Target, a YokE-like PH domain-containing protein from Haloferax sulfurifontis: MPSEEVQFSTDETFKYGGDEYHVYVTNDRFILYMERGLVRSKDDVQSWNLENIEKTDFEERGTVRKKGVLRLEMSNNRAIDLKGGAEDTKTVYQNMMQFIQ

Starting nanobody, numbered sequentially along its chain: QVQLVESGGGSVQAGGSLRLSCAASGYIPGILSIAWFRQAPGKGDERVAVIIPVIGKTNYADSVKGRFTISQDNAKNTVYLQMNSLKPEDTALYYCASAESDDDVGEYSNWGQGTQVTVSS

Here is the predicted structure of the unmutated complex.
């Protein structure tokens, strides 16, 4: 824990699995955190090791209120899709490129 | 593996305070979150507080908000639960659990044995 530090985080939220999360990227992990008052399960925080992310893709959609989709492809053949505003999502994508190639 | 050991339980009068400790050992870098649960007689488990050490975020059950505070001491690999304004309904076995980072949604994978808290009227 002492050697792991947050490198990048978001004030805005992104949609994942029907819920909205803030993104935190550390030197080791990609973390989704939901800021809610109701605590029902472990869904309020989820994480993936950066070393298990094989590929990151970004797609922009729309013309006026553009949306972004960030896709993280994992080493176990699973994928994670984040959806948000195009510029905000692109910023996450650009920061991720520093960690995974 | 992560091992968790609780301490600090005991008996107090209503309105009193206790501080519980959850000492972690083993593979600490794998921990994503640490939570305090409680189980009262005849009731199911309730998660009362959670901390995500690396990002410093905390969350609480409505039943304990404003009265309980979860905190950490990374130098000691210990998480605390400060319990103030205790009520008889806070009487329960308190235990901590940790969740680890993985590519799937997981359950809490490591559990302590628990420490009893008894609040008398």

All structures and binding outcomes here are predictions from modelling, not measurements.

## Trial 1: I28R+E107D

The pair I28R+E107D left predicted affinity about level with the starting design, which remained the parent. In CDR1, Ile28 had rested against target Met1, whereas Arg28 found no lasting partner. In CDR3, Asp107 turned a marginal contact with target Lys42 into a salt bridge. Binder Ser101 and Val105 also gained contacts, but the changes brought no net benefit.

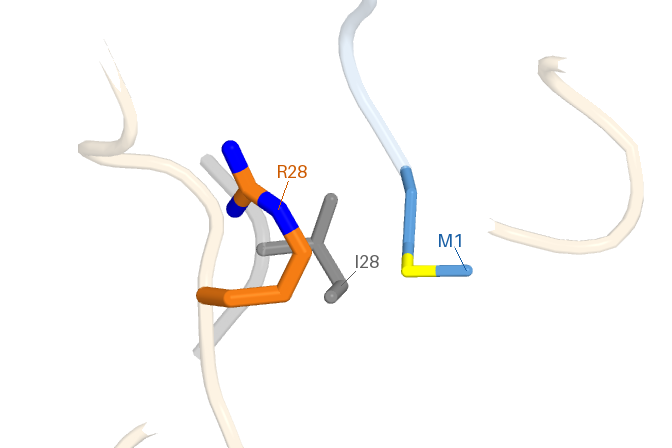
I28R beside target Met1, with the old side chain in gray, the new one in orange and the target in blue. Each close-up shows one of several predicted models, with close polar atoms joined by dashes; some don't hold up in repeat predictions, and the text doesn't count them.

## Trial 2: I52P

I52P, in CDR2, was predicted to weaken binding greatly. Ile52 had packed against target Tyr33 and Val45, and the proline variant could not be placed reliably on the target. Proline probably removed useful hydrophobic contact, and its constrained backbone may also have distorted the loop.

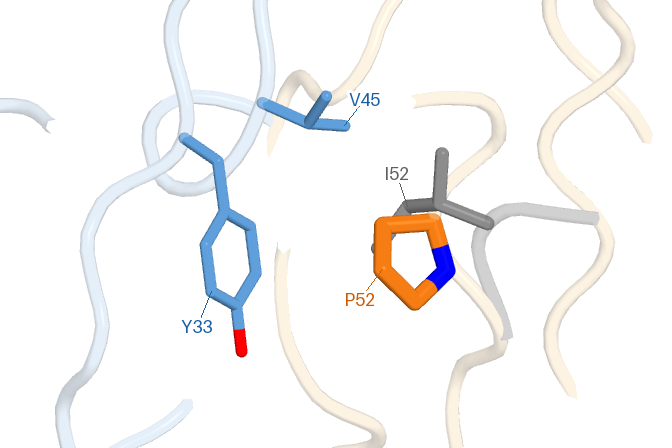
I52P laid onto the parent's pose, with target Tyr33 and Val45.

## Trial 3: N59D+V105T

With N59D+V105T, predicted affinity hardly moved. Asp59 in CDR2 made firmer contact than asparagine had, lying against target Gly37, Leu38 and Val39 and hydrogen bonding to the Leu38 backbone. However, Thr105 in CDR3 lost a faint contact with target Gln46, and framework Arg47 lost its hydrogen bond to the backbone of target Ser41. The gains and losses may have cancelled.

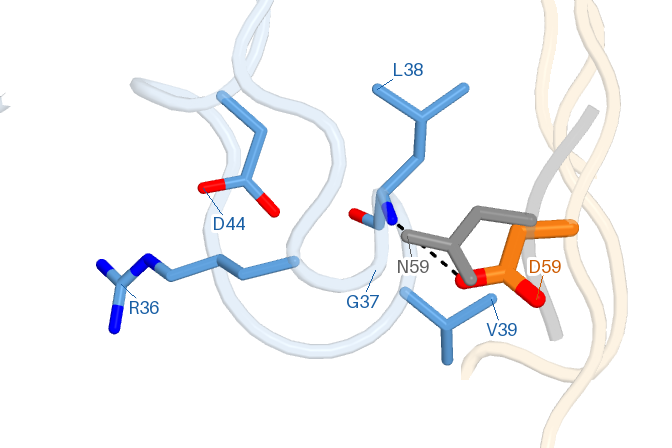
N59D with target residues Arg36 to Val39 and Asp44.

## Trial 4: I55L+G106N

I55L+G106N increased predicted affinity, and this design became the parent. In CDR2, Leu55 kept isoleucine's contacts with target Tyr24 and Tyr33 and also reached target Ile31. In CDR3, Asn106 settled against target Gln46, where glycine had only grazed target Lys42. Binder Arg47 again lost its bond to target Ser41. Leucine branches farther from the backbone and may fit this hydrophobic patch better, but neither substitution was tested alone.

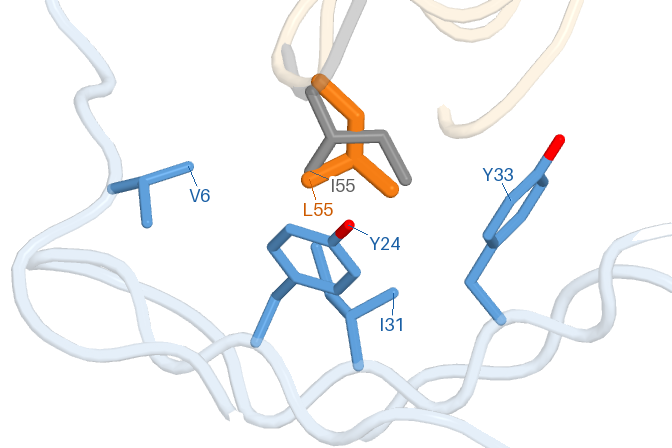
I55L among target Val6, Tyr24, Ile31 and Tyr33.

## Trial 5: L32Y+S101G

After L32Y+S101G, predicted affinity decreased sharply. Leu32 in CDR1 had lain along target Val45, Gln46 and Ser47, while Tyr32 held no stable contact. Ser101 in CDR3 had hydrogen bonded to target Arg29 and Ser47, whereas Gly101 bonded through its backbone to target Lys42. The whole binder shifted, losing the salt bridge between its Arg47 and target Asp44. Either the added bulk or the missing hydroxyl could have contributed.

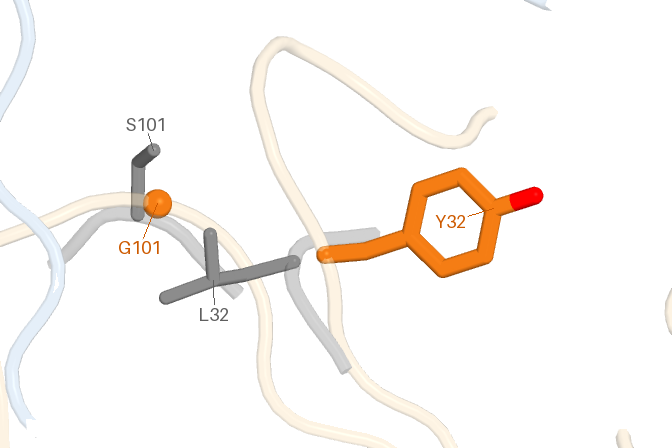
L32Y+S101G, with the parent laid onto the variant's pose.

## Trial 6: I28W+D103Y

Two aromatic substitutions, I28W+D103Y, made little difference to predicted binding. Trp28 gave up the contact with target Met1. In CDR3, Asp103 had lacked a steady partner, and Tyr103 only brushed target Trp48 and Asn76. Neither ring appeared to find a surface to bury itself against.

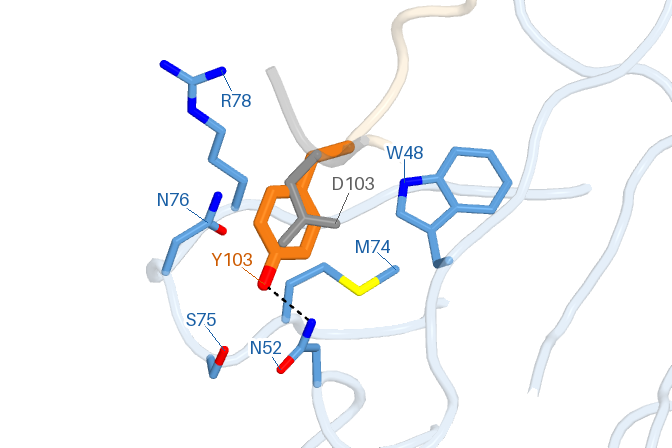
D103Y near target Trp48, Asn52, Asn76 and Arg78.

## Trial 7: S101D

S101D was predicted to weaken binding. Aspartate formed a salt bridge with target Arg29 and still touched target Ser47, but serine's hydrogen bond to Ser47 was gone. A carboxylate cannot donate a hydrogen bond and is costly to remove from water, which may have outweighed the new charge pairing.

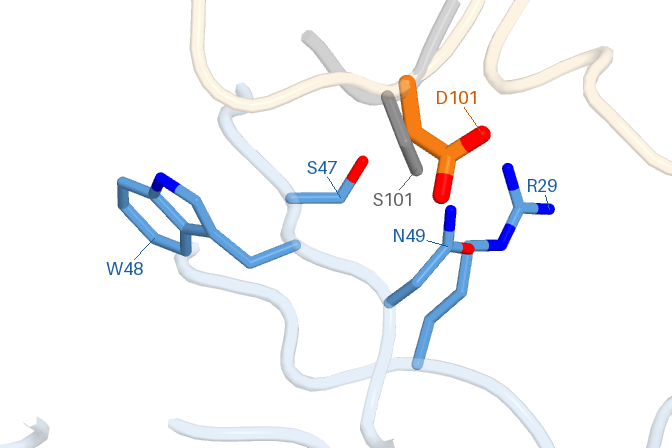
S101D with target Arg29, Ser47, Trp48 and Asn49.

## Trial 8: S101N+E107R

S101N+E107R roughly matched the parent in predicted affinity and was not carried forward. Asn101 kept a hydrogen bond to target Ser47 and exchanged the one to target Arg29 for one to Asn49. Arg107 skimmed target Asp43, much as glutamate had skimmed Lys42. Set beside S101D, this suggested that binder position 101 suits a neutral polar side chain that can bond to Ser47.

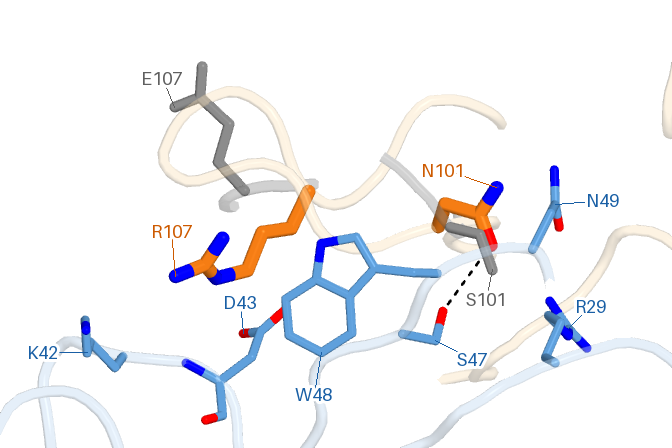
S101N+E107R with target Arg29, Lys42, Asp43, Ser47 and Asn49.

## Trial 9: P53I+L55N

Combining P53I+L55N in CDR2 caused a large decrease in predicted affinity. Pro53 had contacted target Met1, and Leu55 had covered target Tyr24, Ile31 and Tyr33. The variant had no dependable pose, so its contacts could not be read. A polar amide would be expected to suit that hydrophobic patch poorly, and losing proline may have loosened the loop, but the two effects were not separated.

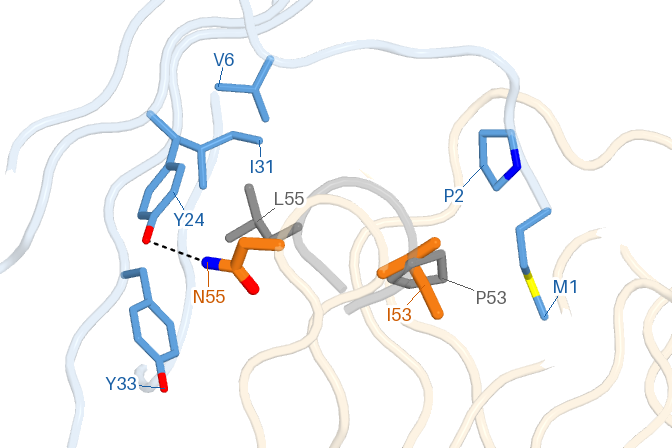
P53I+L55N with target Met1, Tyr24, Ile31 and Tyr33.

## Trial 10: V54S

The CDR2 substitution V54S decreased predicted affinity. Serine lay against target Glu4 just as valine had, and binder Arg47 even gained contacts with target Leu38 and Ser41. The contacts therefore did not explain the result, although the loss of valine's nonpolar surface is one possible cause.

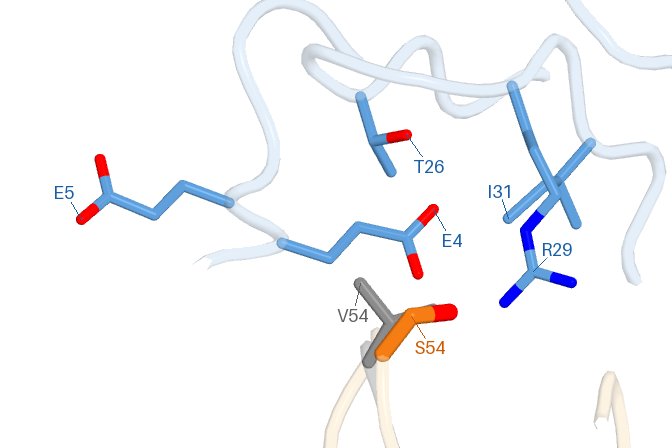
V54S near target Glu4, Glu5, Thr26, Arg29 and Ile31.

## Trial 11: P53D+E107L

P53D+E107L was predicted to weaken binding. Asp53 lost proline's packing against target Met1, and Leu107 lost glutamate's slight contact with target Lys42. Position 107 had changed twice in pairs without a net cost, making Pro53 the likelier source, though this trial could not establish that.

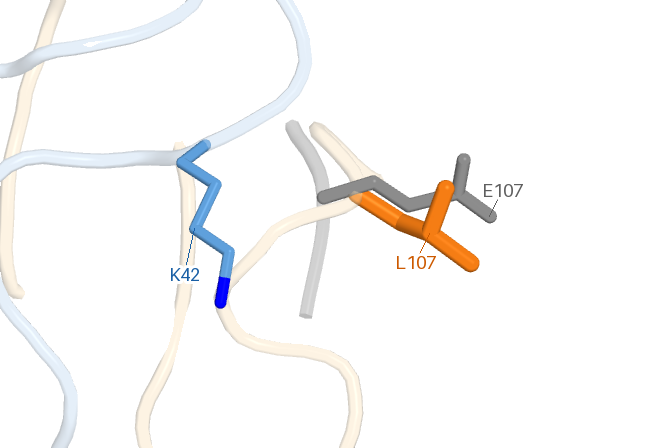
E107L beside target Lys42.

## Trial 12: L32F+P53R

For L32F+P53R, the predicted decrease in affinity was large. Phe32 kept contact with target Val45 but traded Gln46 and Ser47 for target Arg29 and Ile31, while Arg53 lost target Met1. The binder moved, breaking the hydrogen bonds from its Ile31 backbone to target Arg29 and from its Ser101 to target Ser47, along with the salt bridge from its Asp104 to target Arg78. New bonds from binder Thr58 and Asn106 evidently did not compensate.

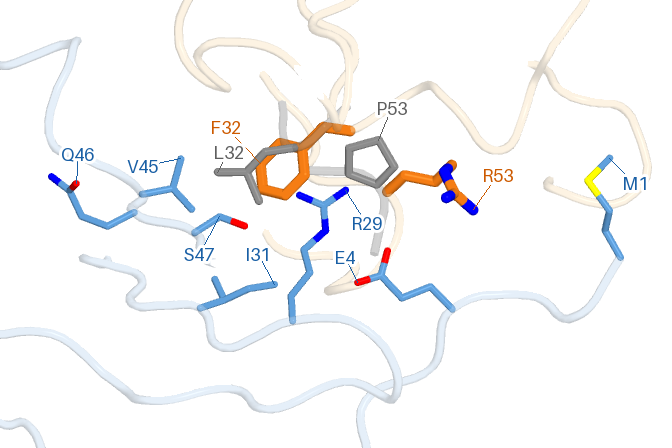
L32F+P53R with target Met1, Arg29, Ile31 and Val45 to Ser47.

## Trial 13: L32Y

On its own, L32Y was predicted to weaken binding severely. Leucine's fit along target Val45 to Ser47 gave way to a complex that could not be modelled with confidence. Tyrosine was thus enough for a loss like that in trial 5, plausibly because its rigid ring was too bulky to lie against this strand.

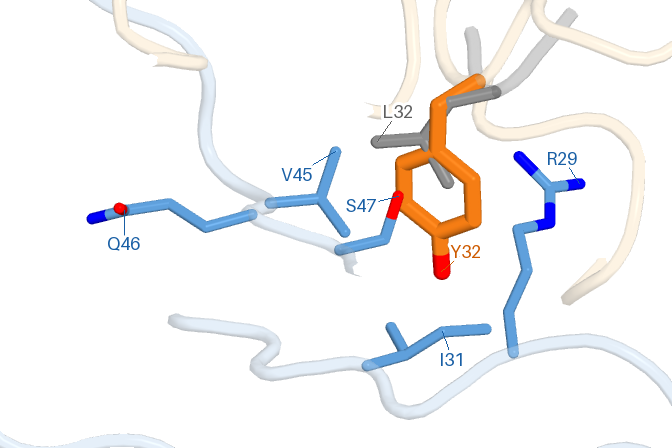
L32Y with target Arg29, Ile31, Val45, Gln46 and Ser47.

## Trial 14: L32S

Shrinking the same side chain with L32S decreased predicted affinity, though less than tyrosine had. Ser32 made only glancing contacts with target Arg29, Val45 and Ser47 in place of leucine's close packing. A small polar residue seemed to underfill a site that an aromatic ring overcrowded.

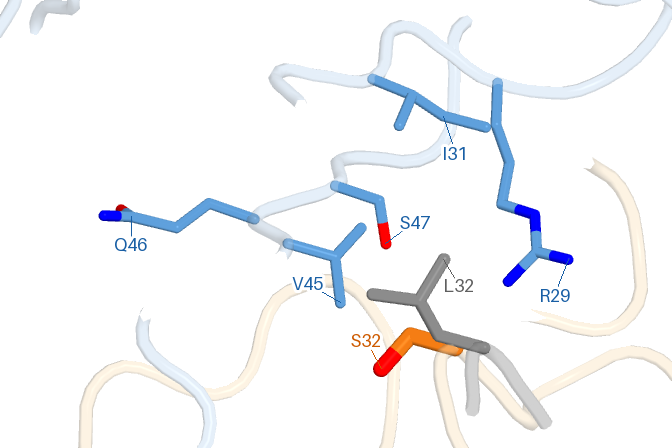
L32S with target Arg29, Ile31 and Val45 to Ser47.

## Trial 15: P53Y

With P53Y alone, predicted affinity decreased. Tyr53 did not hold proline's contact with target Met1, although binder Val54 reached target Thr26 and binder Arg47 regained its bond to target Ser41. Losing the Met1 contact from binder position 28 had carried no apparent cost, so proline may matter more for shaping CDR2 than for this contact.

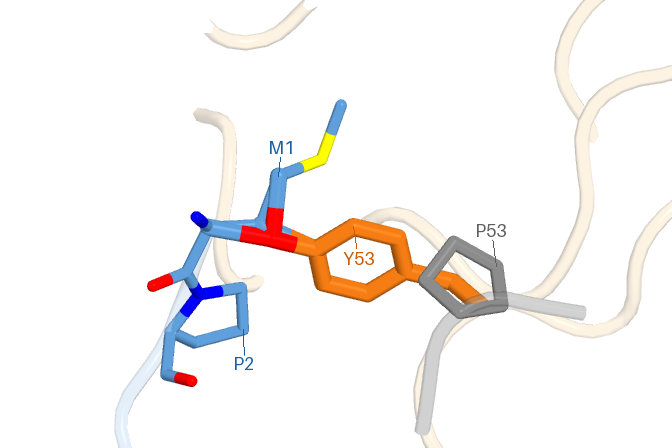
P53Y beside target Met1 and Pro2.

## Trial 16: D104G

D104G, in CDR3, was predicted to strengthen binding and was kept. Asp104 had formed a salt bridge with target Arg78, whereas Gly104 made a backbone-to-backbone hydrogen bond with target Ser47. The backbone of binder Ser101 also bonded to Ser47, and binder Asp103 now paired with Arg78. Elsewhere, binder Leu32 traded target Gln46 for Arg29, and binder Val54 reached target Thr26. Glycine's flexibility probably let CDR3 lie closer along the target strand.

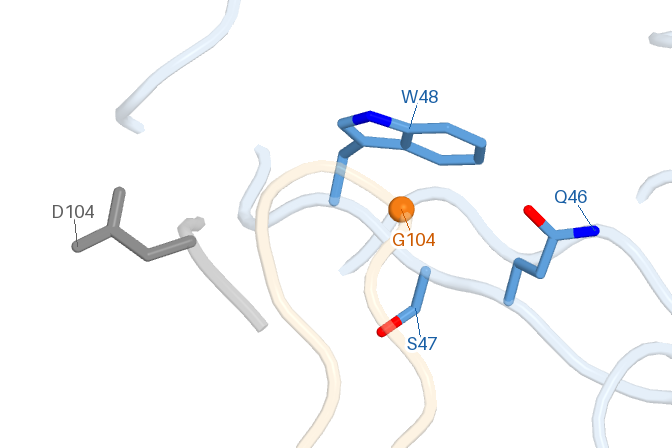
D104G with target Gln46, Ser47 and Trp48, the parent laid onto the variant's pose.

## The final design and what the target favors

The best design carried I55L+D104G+G106N. Its interface was modelled with confidence, and its predicted affinity was far above that of the starting nanobody.

Final sequence: QVQLVESGGGSVQAGGSLRLSCAASGYIPGILSIAWFRQAPGKGDERVAVIIPVLGKTNYADSVKGRFTISQDNAKNTVYLQMNSLKPEDTALYYCASAESDDGVNEYSNWGQGTQVTVSS

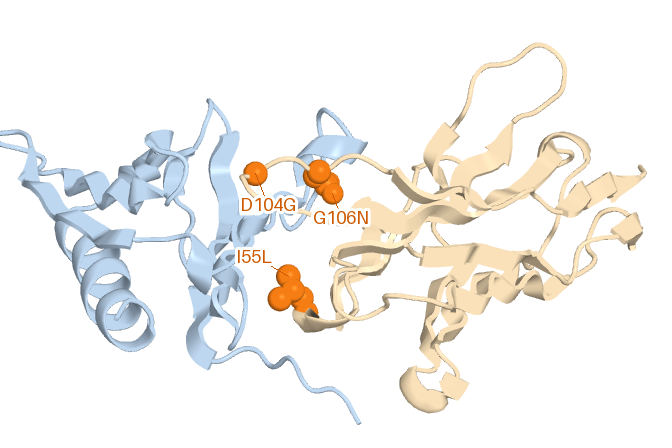
The final complex, with the target in pale blue, the binder in pale orange and the side chains that differ from the start as orange spheres.

The predictions favor aliphatic side chains over the target's Tyr24, Ile31, Tyr33 and Val45, supplied here by binder Leu32, Ile52 and Leu55, with Pro53 and Val54 retained alongside. They also favor a CDR3 that hydrogen bonds along the target strand, with a neutral polar residue at 101 and glycine at 104. In the final model, binder Ser101, Asp103 and Gly104 all bonded to target Ser47.

Polar contacts surrounded this core, though their individual worth was not isolated. Binder Asp102 bonded to target Asn49 and Asn52, binder Asn106 to the backbone of target Lys42 and Val45, and the CDR1 backbone to target Arg29. Salt bridges joined binder Arg47 to target Asp44 and binder Asp103 to target Arg78.

On the binder, the predictions argue against an aromatic ring or serine at 32, proline at 52, replacing Pro53, serine at 54, aspartate at 101 and, less certainly, a polar residue at 55. Positions 28, 59, 105 and 107 offered no evident gain in the pairs tried. Close nonpolar fit and hydrogen bonding to target Ser47 appeared to serve predicted binding better than added salt bridges did.